The target is a glutaredoxin from Spirochaetota.

Target sequence: MNFADLPFERKIGQKSDRNIVVYALSTCGFCKKAMSFLDEEGFSYSYIHVDKIPLETKNELKKELKEKFNENVAFPFAIFDDQEHLVGFIRPDWERTLGLEKR

Starting binder sequence: SPEIRAARRELADLFLRSDDDAFRAALREVKRRYLGPDDLELAKEFVRALGAAEPDNVEFYARRMLRQQ

Backbone model:
Amino acid sequence: MNFADLPFERKIGQKSDRNIVVYALSTCGFCKKAMSFLDEEGFSYSYIHVDKIPLETKNELKKELKEKFNENVAFPFAIFDDQEHLVGFIRPDWERTLGLEKR
Amino acid sequence: SPEIRAARRELADLFLRSDDDAFRAALREVKRRYLGPDDLELAKEFVRALGAAEPDNVEFYARRMLRQQ
Repeated sequence: MNFADLPFERKIGQKSDRNIVVYALSTCGFCKKAMSFLDEEGFSYSYIHVDKIPLETKNELKKELKEKFNENVAFPFAIFDDQEHLVGFIRPDWERTLGLEKR
Repeated sequence: SPEIRAARRELADLFLRSDDDAFRAALREVKRRYLGPDDLELAKEFVRALGAAEPDNVEFYARRMLRQQ
């Protein structure tokens, strides 16, 4: 599958030094929390609501993410700088990954 | 039970308000009072109330909820 053709949206913040990509469900509270967290911290990121693309495409995407990262997919699924990934919104993990001091 | 339904509503309300410290404290109390290590189906009910959306997502967060970390 060619990921470049997927309907990603871009959110522009003040911090654009990381390449952040978020695979999300539009109806998921955890996904909304994750993107609100990125918004509040001022990060630029790309996101897609995978529940709004054809089911076959969503299933292929989940398969490719699982294979690439050797990880069962749960949402939000976030990729940082094409290398690092986080599964689910676990706030301390996101803070650590993004170099934030919040405790 | 009515007590558990009330606990689910309270936890979900705290989640929506984005008061992370209050949410974490309430989650610890829910785990202490209602969730043993094998209570996956009840944990799923709590996670559904938080809006996990899909069955695989519900299972992911429910299993994390049952962890001690």

The structures and binding effects described here, however plausible, are computed predictions and not measurements.

Round 1 makes the binder substitutions F15Y and F60R, and predicted affinity decreases sharply. Phe15, in the binder's first helix, rests against the target's Gly29, Phe30 and Lys33, while Phe60, in the fourth, covers the target's Ala74, Val87 and Gly88. The variant has no reliable placement on the target. A charged arginine seems ill suited to that nonpolar patch, though the tyrosine's new hydroxyl may also contribute. The starting sequence remains the working design.

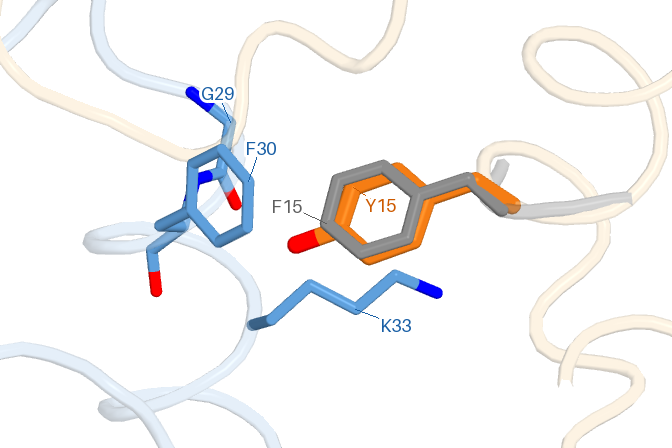
F15Y, with the variant laid onto the earlier pose near the target's Gly29, Phe30 and Lys33; the old side chain is gray, the new one orange and the target's residues blue. The close-ups each come from a single predicted structure, whose polar contacts are dashed; a bond that most other predictions lack is treated as absent in the text.

Round 2 tries F15V with L16F, which is predicted to diminish binding. Val15 keeps the backbone hydrogen bond to the target's Lys33 but no longer reaches its Phe30. Where Leu16 only grazed Lys33, Phe16 lies against the target's Gly29 and Lys32. The binder's Asp20 and Phe23 gain contacts nearby, but its Gly51, Ala52 and Ala53 lose their hold on the target from Cys28 to Phe30. That trade is probably unfavorable, and neither substitution is kept.

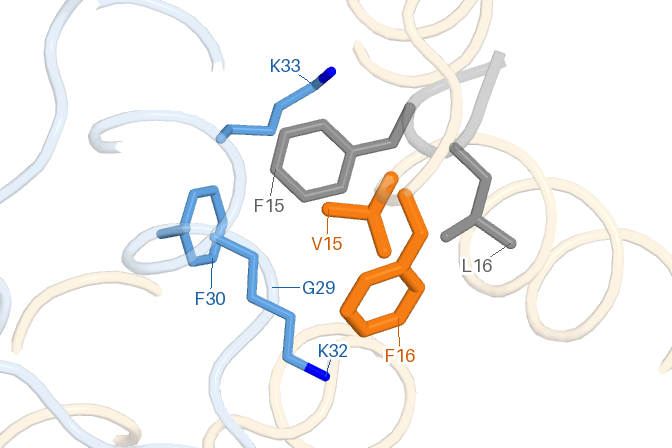
F15V and L16F beside the target's Gly29, Phe30, Lys32 and Lys33.

In round 3, F15W and R64K together are predicted to stabilize the complex. Trp15 keeps the contacts with the target's Phe30 and Lys33, including the backbone hydrogen bond, and exchanges Gly29 for Phe89. In the binder's fourth helix, Arg64 lay against the target's Ile90, whereas Lys64 finds no consistent partner in this model. The broader indole, spanning the target's aromatic rings, is the likelier source of the gain, although it is not tested alone. Both substitutions enter the working design.

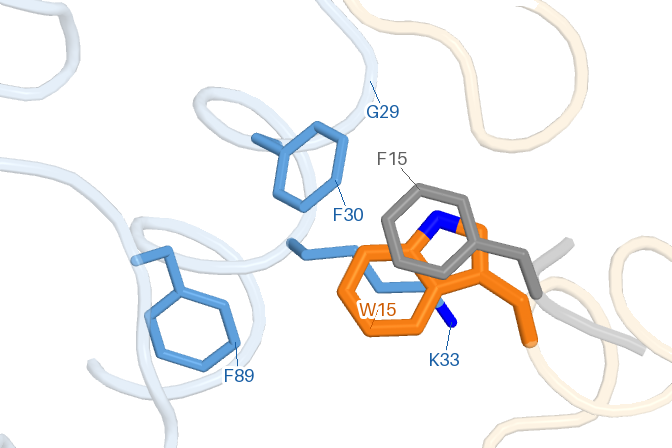
F15W with the target's Gly29, Phe30, Lys33 and Phe89.

Round 4 introduces D20Y and N57W, and the variant is predicted to bind much more weakly. In the working design, Asp20 of the second helix forms a salt bridge with the target's Arg91. Asn57, in the fourth helix, sits against the target's Phe75 and hydrogen-bonds to its backbone. Tyrosine removes the charge, and tryptophan puts a bulky ring where a small amide fitted. Either could explain why no dependable pose emerges, and both are dropped.

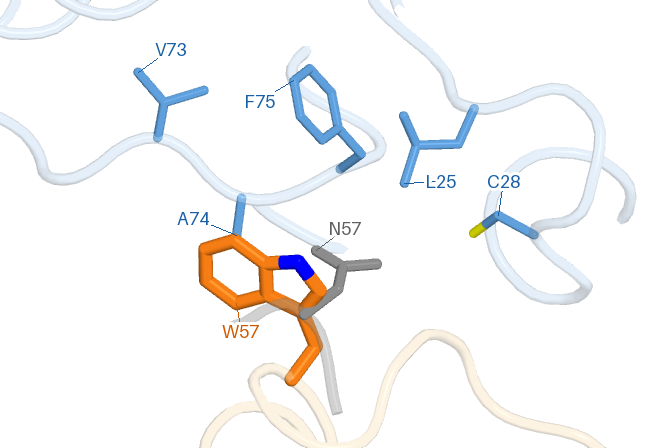
N57W among the target's Leu25, Cys28, Val73, Ala74 and Phe75.

With L16F and D20H in round 5, predicted affinity increases. Leu16 hardly met the target's Lys33, but Phe16 makes a backbone hydrogen bond to it. His20 stays against the target's Arg91 and replaces the salt bridge with a hydrogen bond, so a negative charge is evidently not required there. L16F also appeared in round 2, which suggests that its effect depends on its neighbors or that the accompanying substitutions matter more. The working design takes on both changes.

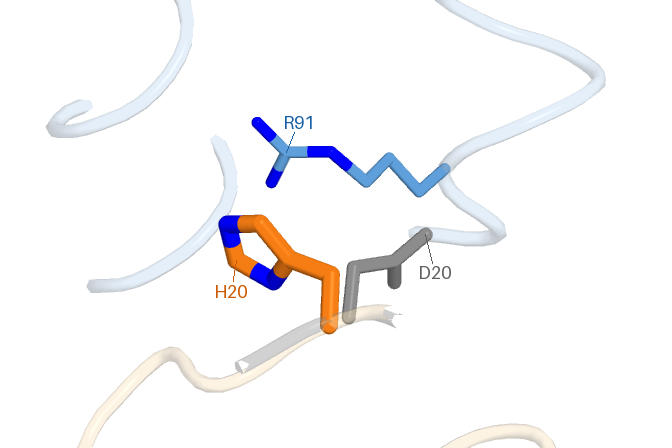
D20H next to the target's Arg91.

Round 6 pairs G51H with Y61Q and is predicted to destabilize the complex severely. Gly51, in the loop between the binder's third and fourth helices, makes a backbone-to-backbone hydrogen bond with the target's Gly29. Tyr61, in the fourth helix, lies against the target's Phe30 and Gly88 and hydrogen-bonds to the backbone of Phe75 and Phe89. Histidine may crowd the close backbone approach, and glutamine lacks tyrosine's ring and reach. The variant does not dock convincingly and is set aside.

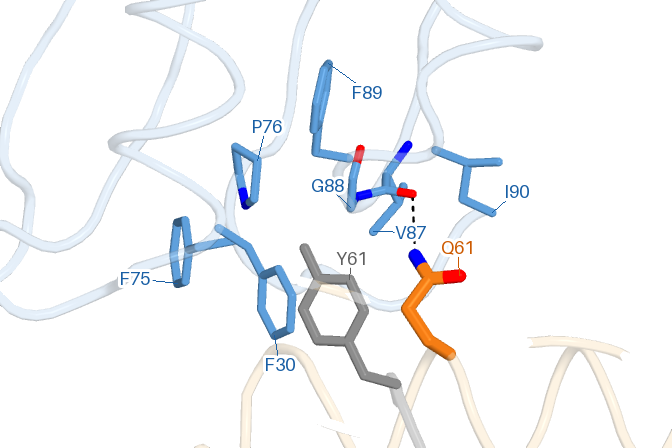
Y61Q with the target's Phe30, Phe75, Gly88, Phe89 and neighboring residues.

W15D and A52M, the substitutions of round 7, underperform by a wide margin in silico. The binder's Trp15 and its loop residue Ala52 both touch the target's Phe30, and the variant's position is too uncertain to assign new contacts. Aspartate might seem a partner for the target's Lys33, but it gives up a broad aromatic surface, while methionine may be too long for alanine's place. The working design stands.

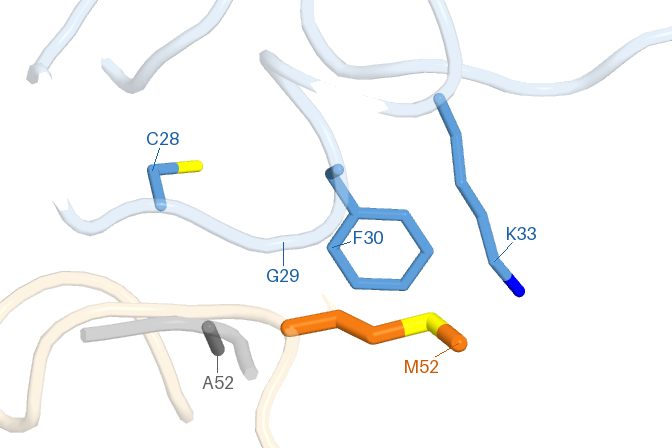
A52M near the target's Cys28, Gly29, Phe30 and Lys33.

Round 8 substitutes A53L and N57L, and predicted affinity again decreases steeply. Ala53, in the same binder loop, nestles against the target's Cys28, where leucine may not have room. At position 57, leucine is close to asparagine in size but has no polar group for the backbone of the target's Phe75. No credible complex results, and the pair is discarded.

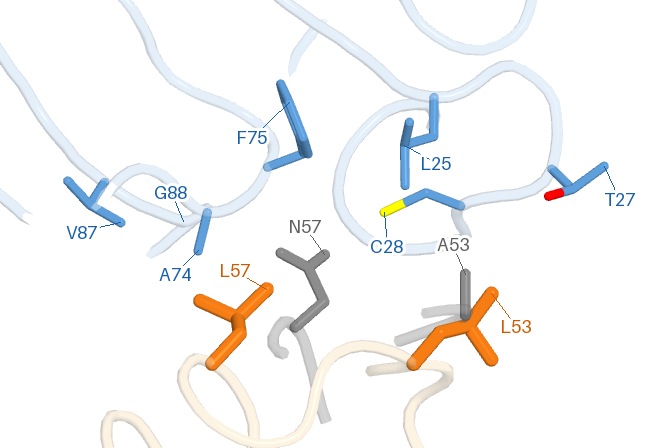
N57L and A53L with target residues including Leu25, Cys28, Ala74 and Phe75.

In round 9, A53N with Y61N is predicted to diminish binding greatly. Asparagine puts a larger, polar group where Ala53 offered a methyl to the target's Cys28. At position 61 it is probably too short to cover the target's Phe30 and reach the backbone groups that tyrosine engages. The binder's placement becomes uncertain, so neither change goes forward.

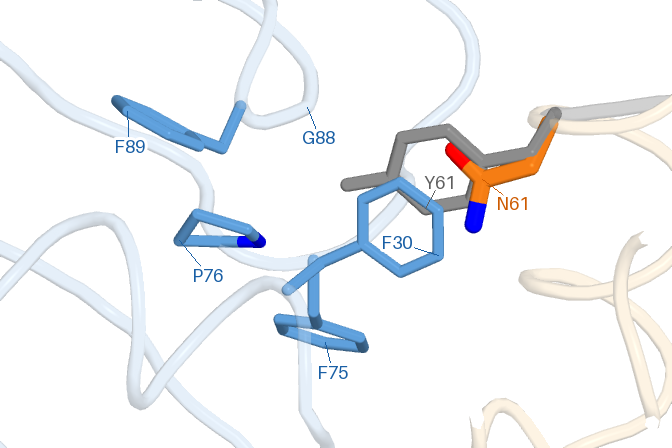
Y61N, with the variant laid onto the earlier pose, among the target's Phe30, Phe75, Pro76, Gly88 and Phe89.

Round 10 brings D56Q and N57V, a combination predicted to bind far more weakly. Asp56, early in the binder's fourth helix, forms a salt bridge with the target's Lys62, which neutral glutamine cannot do. Valine's side chain cannot hydrogen-bond to the target's Phe75. As with tryptophan and leucine at position 57, there is no trustworthy pose, pointing to a need for the amide, though each came with another change. The working design is unchanged.

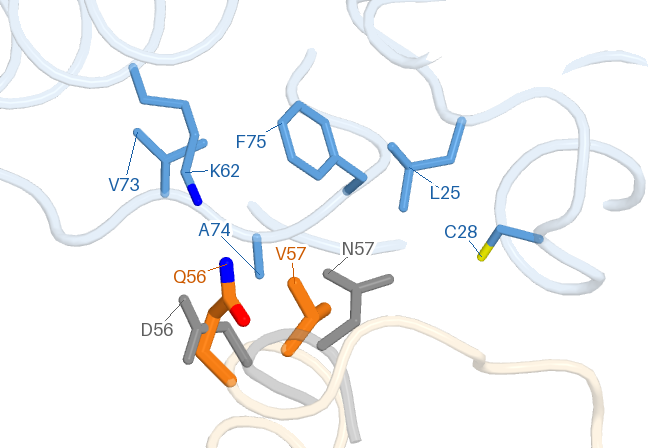
N57V and D56Q, with the variant laid onto the earlier pose, near target residues including Lys62, Ala74 and Phe75.

For L50P and A53D in round 11, the prediction is a strongly destabilized complex. Leu50, at the end of the binder's third helix, leans on the target's Phe30. Proline would shrink that contact and may distort the helix, while aspartate brings a charge to the snug site at the target's Cys28. The variant finds no clear binding mode and is not retained.

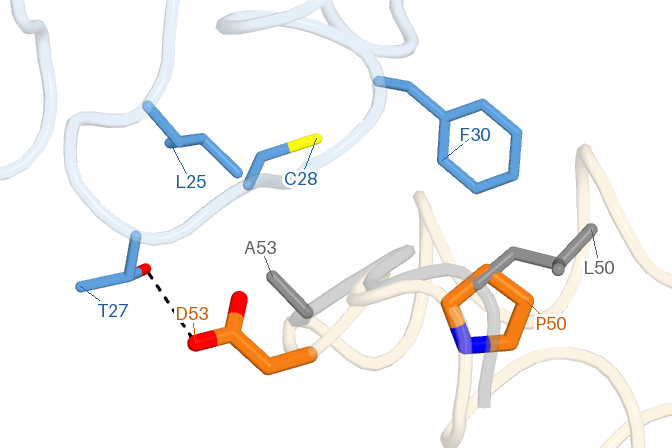
A53D and L50P beside the target's Leu25, Thr27, Cys28 and Phe30.

Round 12 combines A52W and E54Q, which underperform heavily in silico. Tryptophan is far larger than the alanine that touches the target's Phe30. Glu54, also in the binder's loop, lies along the target's Leu25 and forms a salt bridge with Lys58; glutamine preserves its shape but not its charge. Without a reliable pose, crowding and lost charge pairing cannot be told apart, and both substitutions are left behind.

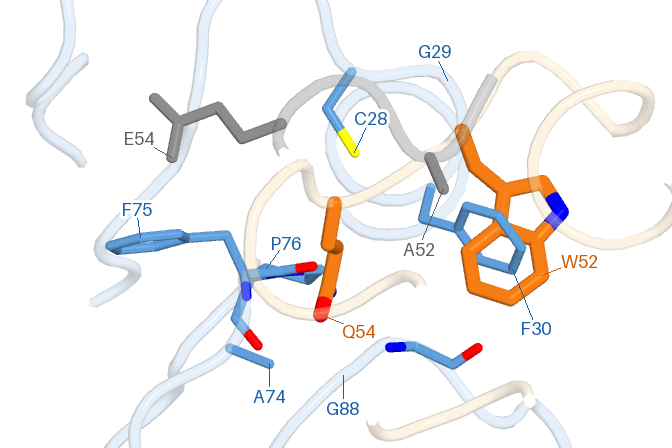
E54Q and A52W, with the variant laid onto the earlier pose, near target residues including Cys28, Phe30, Phe75 and Phe89.

Round 13 makes R17Q and G51N, and predicted affinity decreases greatly. Arg17, in the binder's first helix, only brushed the target's Lys33, whereas Gly51 was hydrogen-bonded to its Gly29. Neither new residue holds a lasting contact, and the binder moves. Its Trp15 leaves the target's Phe30 and Lys33, while its Glu41, Leu42 and Glu45 meet Lys33, Phe30 and Cys28, respectively. Losing glycine seems the likelier cause, consistent with round 6. The working design stays as it is.

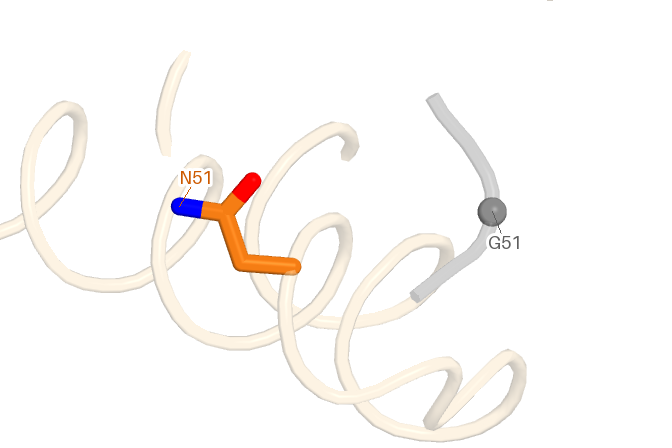
G51N, with the old binder laid onto the new pose and no target residue close enough to be drawn.

V47I and E54F, in round 14, are predicted to diminish binding drastically. Val47, in the binder's third helix, is only marginally in contact with the target's Phe30, and isoleucine is a modest enlargement. Phenylalanine might suit the target's Leu25 but, like glutamine earlier, forfeits the salt bridge to Lys58. The variant cannot be placed with confidence and is dropped.

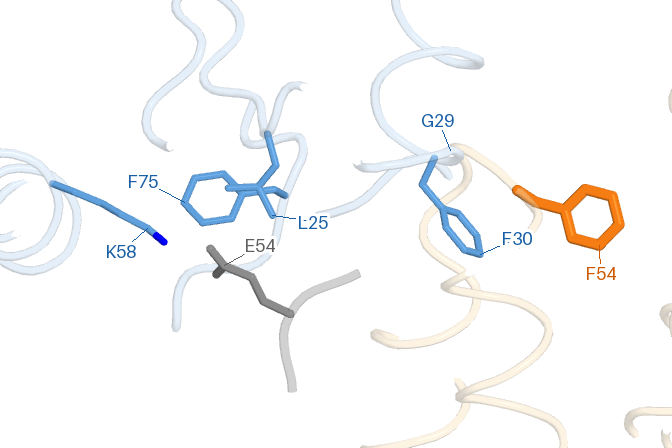
E54F, with the variant laid onto the earlier pose, near target residues including Leu25, Lys58 and Phe75.

Round 15 tests H20D with A52E, and the complex is predicted to be greatly destabilized. The restored Asp20 touches the target's Arg91 but lacks histidine's hydrogen bond. Glu52 keeps alanine's contact with the target's Phe30 and extends to Cys28, which the binder's Ala53 loses. These shifts do not fully explain so large an effect. Since earlier working designs tolerated Asp20, a carboxylate on this nonpolar surface is the stronger suspect. Neither change is adopted.

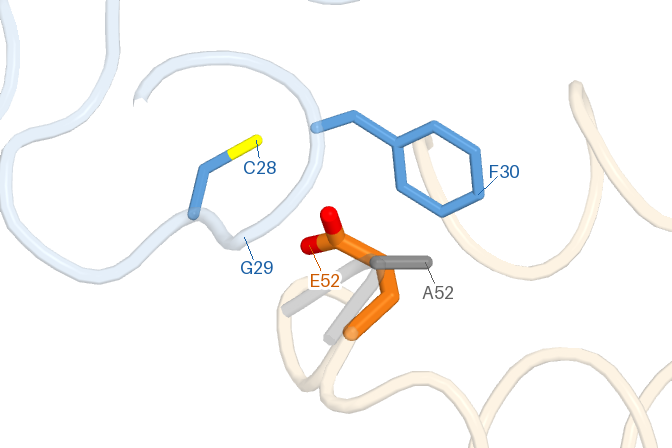
A52E against the target's Cys28, Gly29 and Phe30.

In round 16, L50A and F60L give a variant predicted to bind much more weakly. Alanine shortens the side chain that met the target's Phe30, and leucine replaces the flat ring over the target's Ala74, Val87 and Gly88. Both remain hydrophobic, yet no convincing pose survives, suggesting that size and shape matter at one or both sites. The pair is not kept.

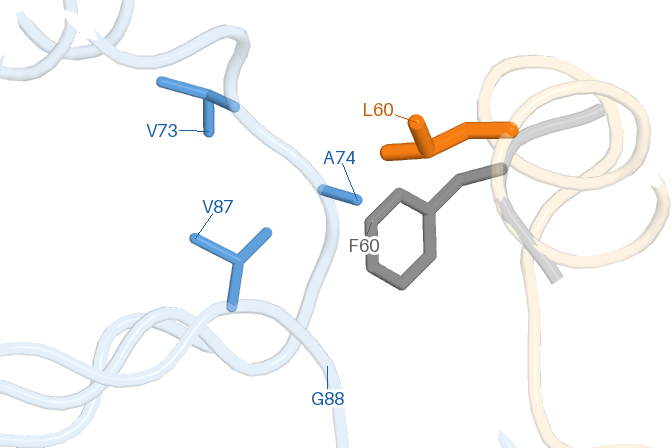
F60L, with the variant laid onto the earlier pose, beside the target's Val73, Ala74, Val87 and Gly88.

The best design overall is the working design from round 5, carrying F15W, L16F, D20H and R64K, and it is predicted to bind far more tightly than the start. In its confidently modelled interface, the binder's Ser18 also hydrogen-bonds to the target's Lys33 and Lys64 reaches the target's Ile90, while Trp15 no longer shows the contact with Phe89.

Final binder sequence: SPEIRAARRELADLWFRSDHDAFRAALREVKRRYLGPDDLELAKEFVRALGAAEPDNVEFYARKMLRQQ

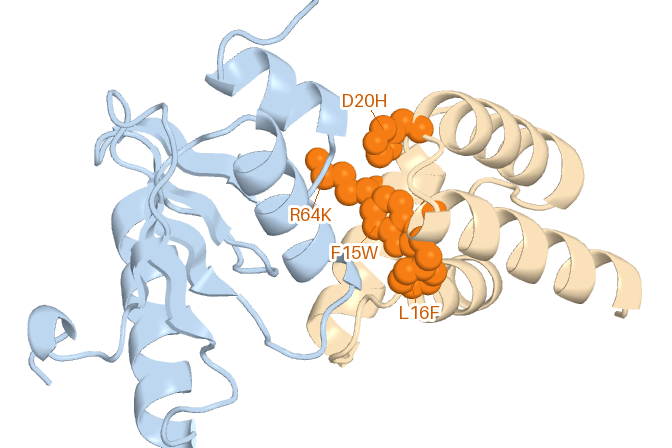
The whole final complex, with the target pale blue, the binder pale orange and the side chains that differ from the start as orange spheres.

Because substitutions came in pairs, the preferences at single positions are inferences. The predictions favor a binder that surrounds the target's Phe30 with a large aromatic at position 15, preferably tryptophan, along with Leu50, Ala52 and Tyr61. They favor a compact Gly51, Ala52 and Ala53 loop against the target's Cys28 to Phe30, the amide of Asn57 and the hydroxyl of Tyr61 for exposed target backbone, and the ring of Phe60 over the target's Ala74, Val87 and Gly88. Acidic side chains at binder positions 54 and 56 suit the target's Lys58 and Lys62. The modelled gains come from changes at positions 15, 16, 20 and 64, with Phe16 beside the target's Lys33 and His20 against its Arg91. The predictions argue against adding bulk or charge at binder positions 51 to 53, shrinking the large hydrophobic side chains, neutralizing the acids at 54 and 56, or replacing the hydrogen-bonding side chains at 57 and 61.